Q: How does a nanobody grip a surface where exposed aromatic rings and a strand's backbone lie among charged and polar side chains? The target is an SCP domain-containing protein from the Terrabacteria group.

Target sequence: MVKLVNAERSKAGCSPLTVNAKLTKAAQDHSQDMADHKNMSHTGSDGSSPGDRITKAGYSWSAYGENVAYGYNSPESVMQGWMTSPGHKRNILDCSFKEIGVGHAQPGDYWTQDFGAAQ

Starting nanobody: QVQLVESGGALVQPGGSLRLSCAASGRSISDDAFIWYRQAPGKEREWVAYISVGARLILYEDSVKGRFTISRDDARNTVYLQMNSLKPEDTAVYYCAADVKIEGSHRLYWGQGTQVTVSS

Predicted structure:
Amino acid sequence: MVKLVNAERSKAGCSPLTVNAKLTKAAQDHSQDMADHKNMSHTGSDGSSPGDRITKAGYSWSAYGENVAYGYNSPESVMQGWMTSPGHKRNILDCSFKEIGVGHAQPGDYWTQDFGAAQ
Amino acid sequence: QVQLVESGGALVQPGGSLRLSCAASGRSISDDAFIWYRQAPGKEREWVAYISVGARLILYEDSVKGRFTISRDDARNTVYLQMNSLKPEDTAVYYCAADVKIEGSHRLYWGQGTQVTVSS
């Protein structure tokens, strides 16, 4: 996943993203929440927003973005889906982000990308 | 762009209370989430309390649970932090920050901070 994201960012002239453990925890927990409830949404089952989850995970952000998807059985297929969606593509190609966390959960192949820039 | 101005910081005794205000201008806050942060001398800035859009979700850092209450008045474009049972370890500059959605991503906007000092 991260290698594919950084390939697209390189084409756009952005710096590569580095994996952050706190963003990864927030993303993975949210993917599992979506899978458990069969509900693709930026809003968690507890009413949480992406910003809430990232803050609660301890990431000191100045900016964040989130992409979600379900039903794609490979990183390549979900990336292609996101890159054909203008809103999702905008998050991937936002050069102000420096860090990423990725989540993937079963059943249903629920994916989360959490993008961040630190304070 | 949103501008945030905190007020209400003061010197208080241990066990005292303060109410901080965060007055917003430049946009309605009705679509924004808010975080109170604090930074003690020599420490990293840490989140204290969170309030979502419409106050649908409210969260507190463990050390302030039961003592601090975050609230919002969207009609007055203002966010509040009620601080009760204050302790010396609550001494910090308190910052209000807005989680503002801009074209699919979120940016954090900061106030200038207000000093809270808890000392006997």

A: It has to cover the nonpolar surface while giving polar groups partners to replace the water they lose. All structures and binding changes here are computed, not measured. Numbering runs sequentially along each chain, with no antibody scheme.

Q: I'm deciding whether to order the variant with R107K and L108I, both in the binder's CDR3. Does it bind better or worse than the start?

A: Neither; predicted binding is about the same. The binder's R107 rests against target A63, forms a salt bridge with D94 and hydrogen-bonds to S96, whereas lysine only grazes them. Isoleucine at 108 keeps leucine's packing against target W61 and S62 and its backbone hydrogen bond to S62. Binder Y50 also gains contact with target G51, but it is unclear why losing the arginine's bonds costs so little. The start remains the running best.

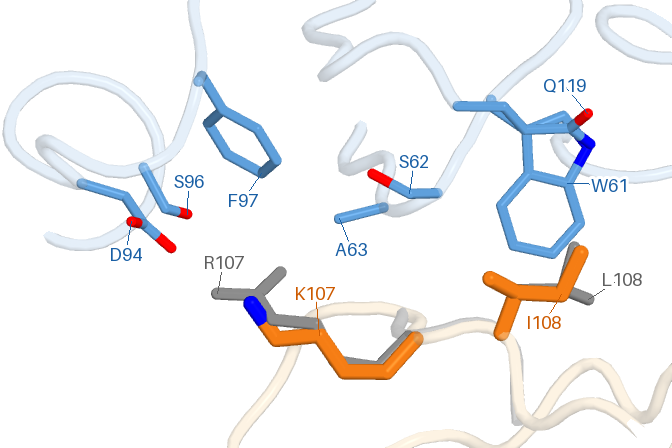
R107K and L108I near target W61, S62, D94 and S96, with old side chains gray, new ones orange and target residues blue. Here and below, any dashes link polar atoms that lie close in one sampled model; the description keeps to bonds found in a majority of the models.

Q: Does L108D improve recognition of the target?

A: No, predicted recognition is far worse, and the binder has no reliable placement. Leucine lies against target W61, so the likely problem is putting a charge that prefers water beside an aromatic ring.

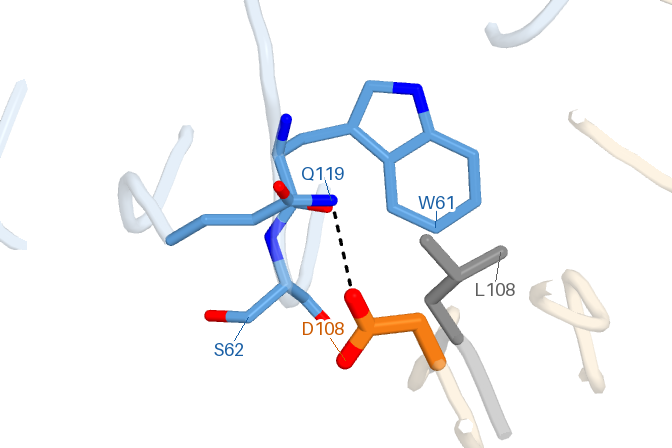
L108D beside target W61, S62 and Q119.

Q: What is the impact of H106Y with L108I on binding strength?

A: Predicted strength decreases. H106, in the binder's CDR3, pairs backbone to backbone with target Y64, and also packs and hydrogen-bonds there. The variant's own contacts are uncertain. Since L108I is tolerated alongside R107K, suspicion falls on the larger tyrosine, though this pair does not isolate it.

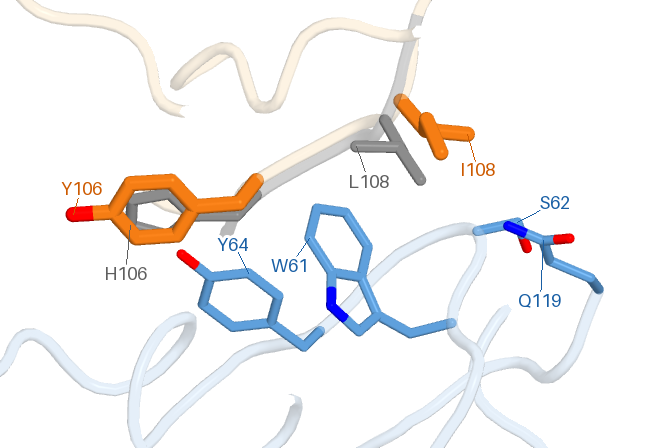
H106Y and L108I with target W61, S62 and Y64.

Q: Do H106F and L108F together disrupt association?

A: Yes, severely, in the prediction, which settles on no dependable arrangement. Phenylalanine lacks histidine's hydrogen-bonding nitrogens beside target Y64 and is bulkier than leucine beside target W61. Either change, or both, could be responsible.

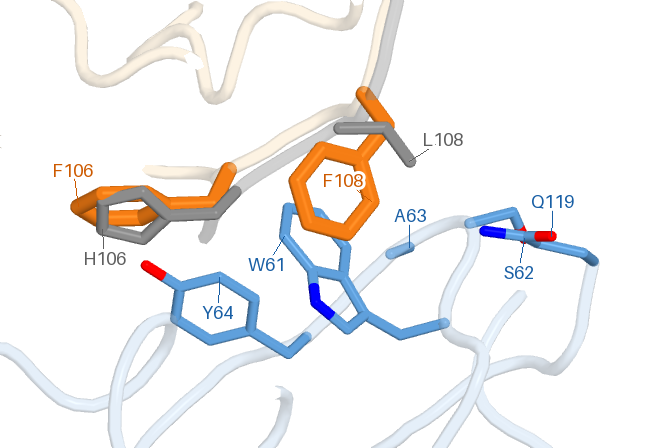
H106F and L108F laid onto the earlier design's pose, near target W61, S62 and Y64.

Q: Does L108F alone bind less well than the running best?

A: Yes, it is predicted to bind far less well, so this mutation needs no partner to do damage. With no trustworthy structure, the reason is an inference: a rigid ring may not fit where leucine meets target W61 and S62, and could disturb the backbone pairing there.

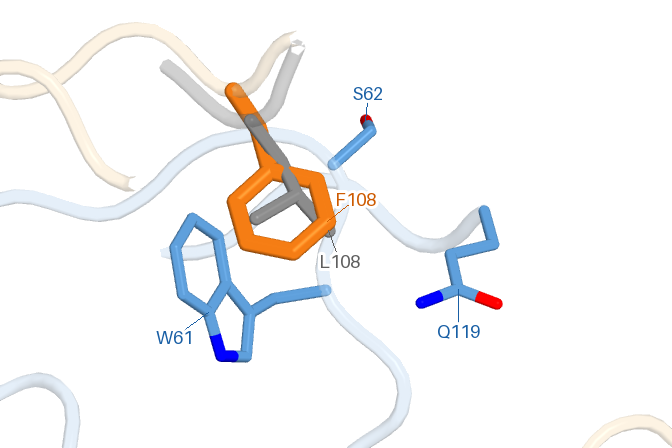
L108F overlaid on the earlier design's pose, with target W61, S62 and Q119.

Q: Would S105Y help or hurt the interaction?

A: It is expected to hurt. S105, in the binder's CDR3, only brushes target Y64, N91, D94 and F97. Where tyrosine would sit is unresolved, but a position with such close neighbours may have no room for a large ring.

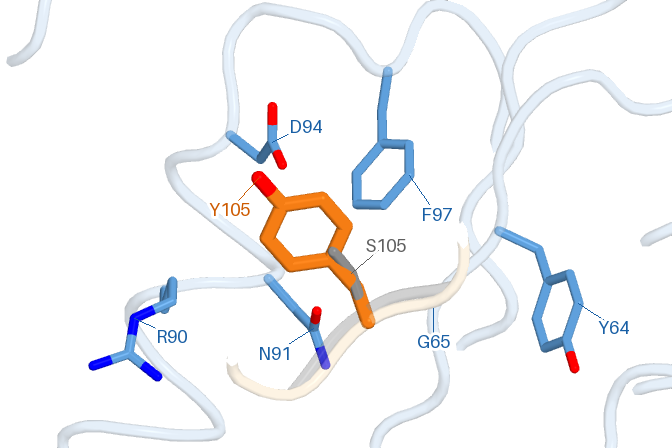
S105Y among target Y64, N91, D94 and F97.

Q: If I order S105G with R107Y, should I expect better or worse binding?

A: Worse; predicted binding drops, and the bound geometry is uncertain. Tyrosine cannot reproduce the arginine's salt bridge to target D94, and glycine may loosen the binder's loop. Their effects cannot be separated, and the earlier lysine variant cautions against blaming the salt bridge alone.

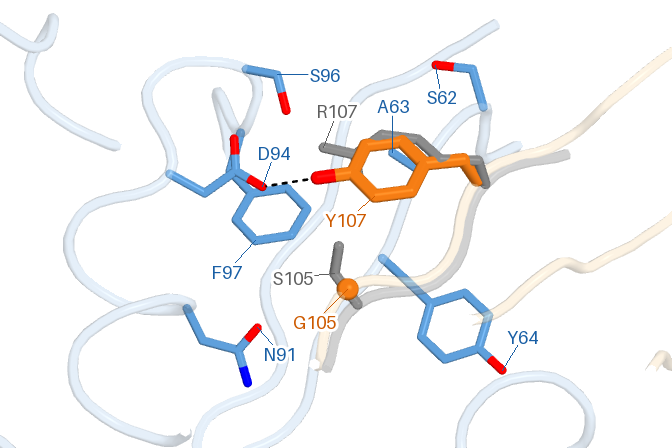
S105G and R107Y near target Y64, N91, D94 and S96.

Q: Does D99Y with R107K confer improved recognition?

A: No, modelled recognition worsens sharply, with no clear binding position. D99, in the binder's CDR3, sits against target W61 and Y64 and hydrogen-bonds to Y64. Tyrosine may crowd those rings. It is the likelier cause, given that R107K is tolerated in another pairing.

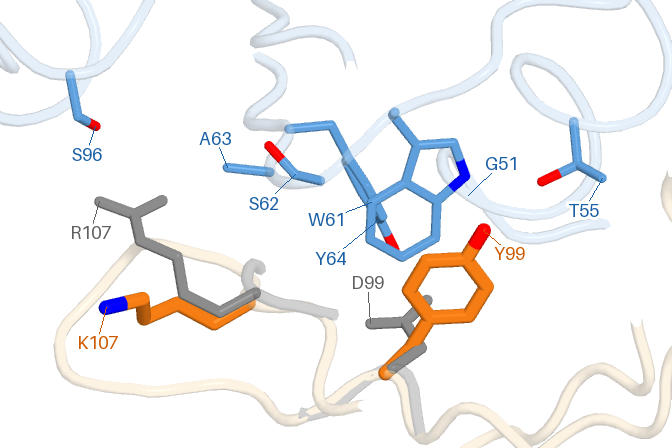
D99Y and R107K laid onto the earlier design's pose, with target W61, A63, Y64 and S96.

Q: How does H106T affect binding strength?

A: Computed strength falls a long way, and the complex is poorly defined. Threonine can hydrogen-bond, but it is short and branched. It probably cannot match the reach and flat face that histidine offers target Y64.

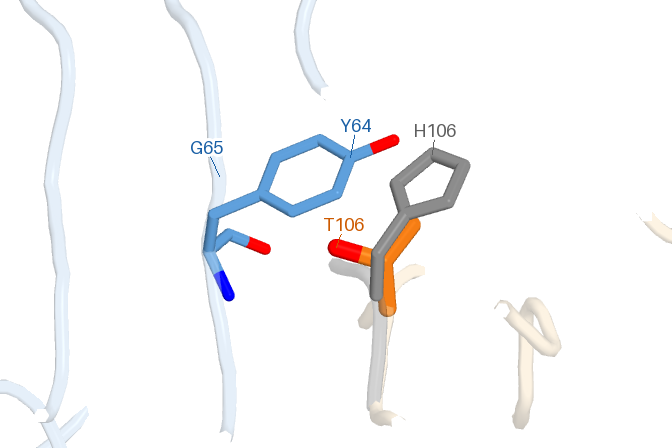
H106T overlaid on the earlier design's pose, beside target Y64 and G65.

Q: Does D99Y with S105R disrupt association?

A: Yes, predicted association is badly disrupted, leaving no contacts to trust. Tyrosine again adds bulk by target W61 and Y64, while arginine replaces a small binder side chain with a long, charged one. Both variants containing D99Y fare very poorly, but neither isolates it.

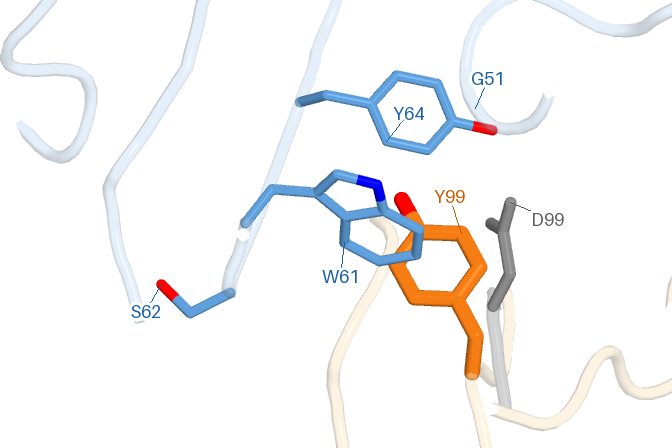
D99Y near target G51, W61, S62 and Y64.

Q: Does the E103Y variant bind less well than the running best?

A: No, it is predicted to bind about as well. Glutamate and tyrosine at this CDR3 position both merely skim target R90, so there seems little to lose or gain. The starting design stays the running best.

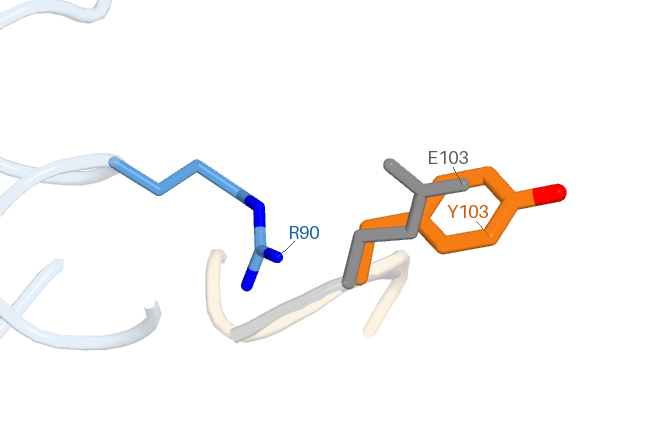
E103Y beside target R90.

Q: Would G104S help or hurt?

A: It is predicted to help. Glycine at this CDR3 position hardly reaches target N91. Serine adds a small hydroxyl suited to this polar stretch of helix: it hydrogen-bonds to N91 through side chain and backbone, and it touches target G87 and bonds to its backbone. Binder E103 also gains packing and a salt bridge with target R90, and binder Y50 meets target G51. G104S is carried forward in the new running best.

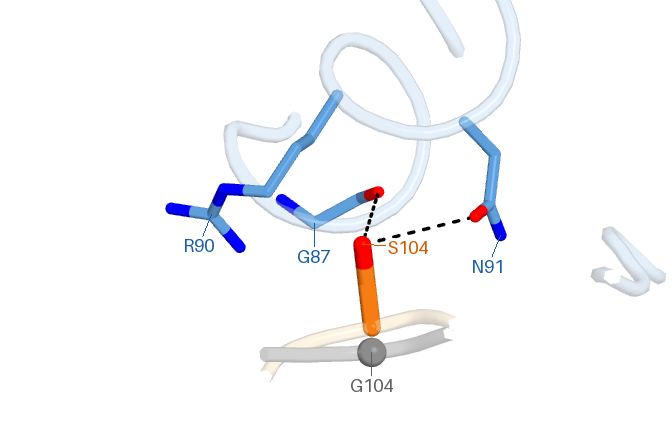
G104S with target G87, R90 and N91.

Q: Suppose I order L108S on that background. Is binding better or worse?

A: Far worse, by prediction, with no settled docking. Serine is small and polar, so it presumably leaves bare the surface of target W61 that leucine covers. A charge at this position is evidently not the only way to lose the fit.

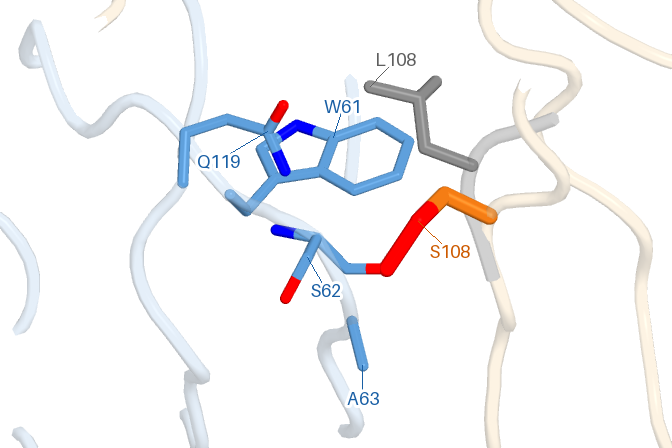
L108S near target W61, S62 and A63.

Q: Do R107Y and L108F improve recognition?

A: No, predicted recognition worsens greatly, and the binder's placement is unreliable. The pair removes the charge facing target D94 and enlarges the side chain facing target W61. L108F alone is very damaging in the starting design, so the share due to R107Y is unknown.

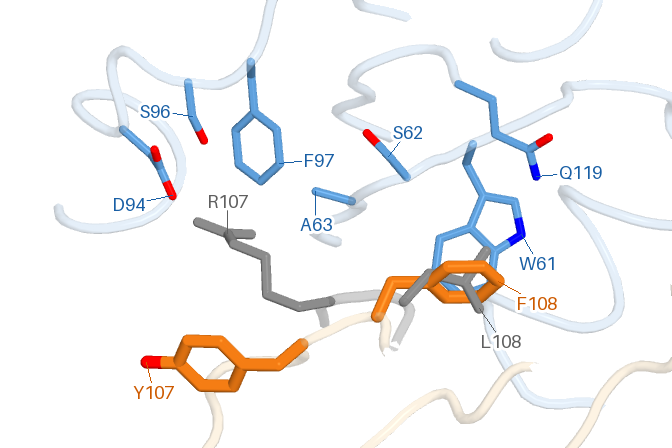
R107Y and L108F laid onto the earlier design's pose, near target W61, S62, D94 and S96.

Q: What does D99W do to binding strength?

A: Predicted strength decreases steeply. No dependable structure shows why, but tryptophan is much larger than the aspartate lying against target W61 and Y64. Crowding would explain both this result and those of the D99Y variants.

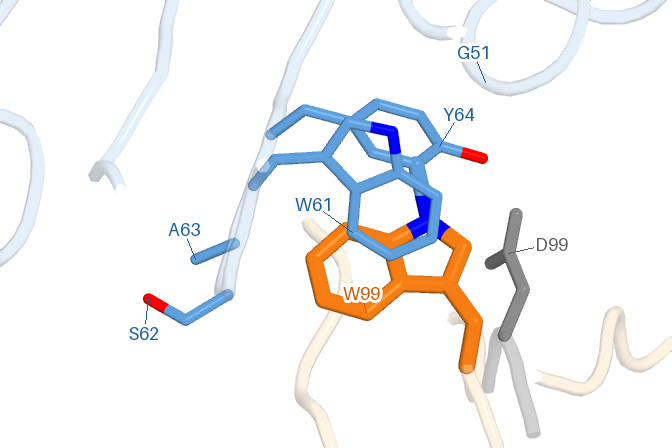
D99W beside target G51, W61 and Y64.

Q: Does L57F with S105A disrupt association?

A: No, association is predicted to improve. L57, in the binder's CDR2, contacts target S48 and D52. Phenylalanine keeps those and spreads onto D46 and G47, plausibly because a flat ring covers more of that target loop. Alanine at 105, like serine, makes only glancing contact. Binder S104 loses its bond to the backbone of target G87 and its own backbone's bond to target N91. The added packing suggests that L57F contributes, but neither mutation appears alone. Both join G104S in the running best.

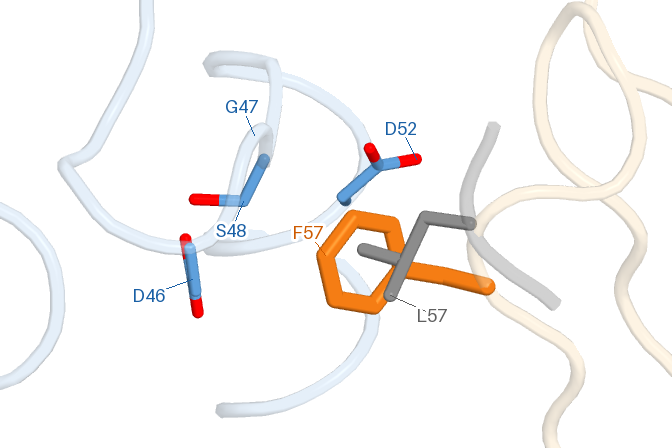
L57F with target D46, G47, S48 and D52.

Q: Does the D99G variant bind less well than that?

A: No, it is predicted to bind better. Glycine gives up the aspartate's packing and its hydrogen bond to target Y64, and scarcely meets W61. Elsewhere, the binder's framework Y37 shifts its hydrogen bond from target Q119 to S60, and binder R56 comes against target G47. Removing a charged side chain from beside the aromatic rings may avoid the cost of shedding its water, or let the binder settle more comfortably. D99G is carried forward.

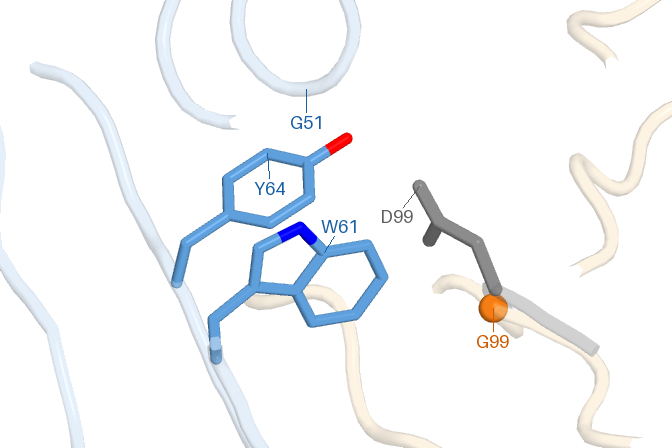
D99G near target G51, W61 and Y64.

Q: Would E103Y help or hurt in this running best?

A: Neither, really, as modelled. Binder E103 now has a salt bridge to target R90, which tyrosine loses while still lying against the arginine. That suggests the bridge adds little, or that the ring makes up for it. Glutamate stays.

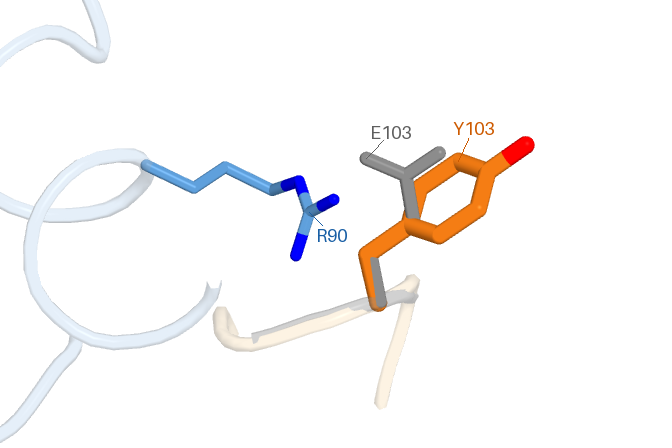
E103Y next to target R90.

Q: I'm considering ordering H106L. Does it bind better or worse?

A: Much worse; predicted binding drops and no convincing complex emerges. Leucine has neither the flat ring nor the polar nitrogens that histidine presents to target Y64. Taken with the other replacements, this suggests that the position needs compact ring shape and hydrogen bonding together. Histidine stays.

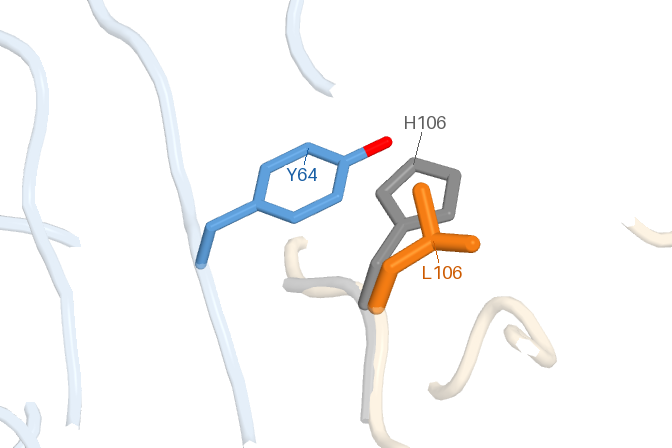
H106L beside target Y64.

Q: Which design comes out best overall?

A: The one carrying L57F, D99G, G104S and S105A. It is predicted to bind far better than the start, and its interface is modelled with confidence.

Final sequence: QVQLVESGGALVQPGGSLRLSCAASGRSISDDAFIWYRQAPGKEREWVAYISVGARFILYEDSVKGRFTISRDDARNTVYLQMNSLKPEDTAVYYCAAGVKIESAHRLYWGQGTQVTVSS

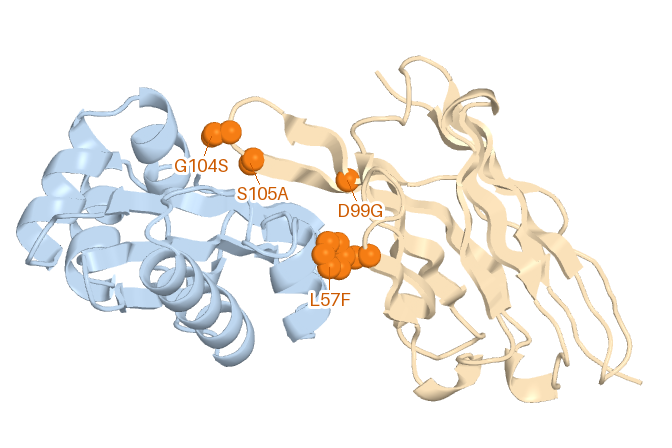
The whole final complex, with the target pale blue, the binder pale orange and side chains that differ from the start as orange spheres.

Q: What does this target want from a binder?

A: The predictions favor a CDR3 that pairs its backbone with the target strand at S62 and Y64, using histidine at binder position 106 and a medium aliphatic side chain at 108, leucine or perhaps isoleucine, against target W61. Around these they favor small binder residues: glycine at 99, serine at 104 to bond with target N91, and alanine or serine at 105. The salt bridges from binder R107 to target D94 and from binder E103 to target R90 appear more negotiable.

In CDR2, the favored design lays F57 across target D46, G47 and S48, while binder Y50 bonds to target D52 and binder L59 covers target T55 and K56. Binder I35 meets target W61, and framework Y37 and W110 meet target Q119. Of these positions only 57 is varied, so the preferences of the others are unknown.

The predictions argue against large rings at binder positions 99 and 105, against aspartate, serine or phenylalanine at 108, and against replacing H106. Near this target's aromatic residues, they favor a close fit in size and shape over added bulk.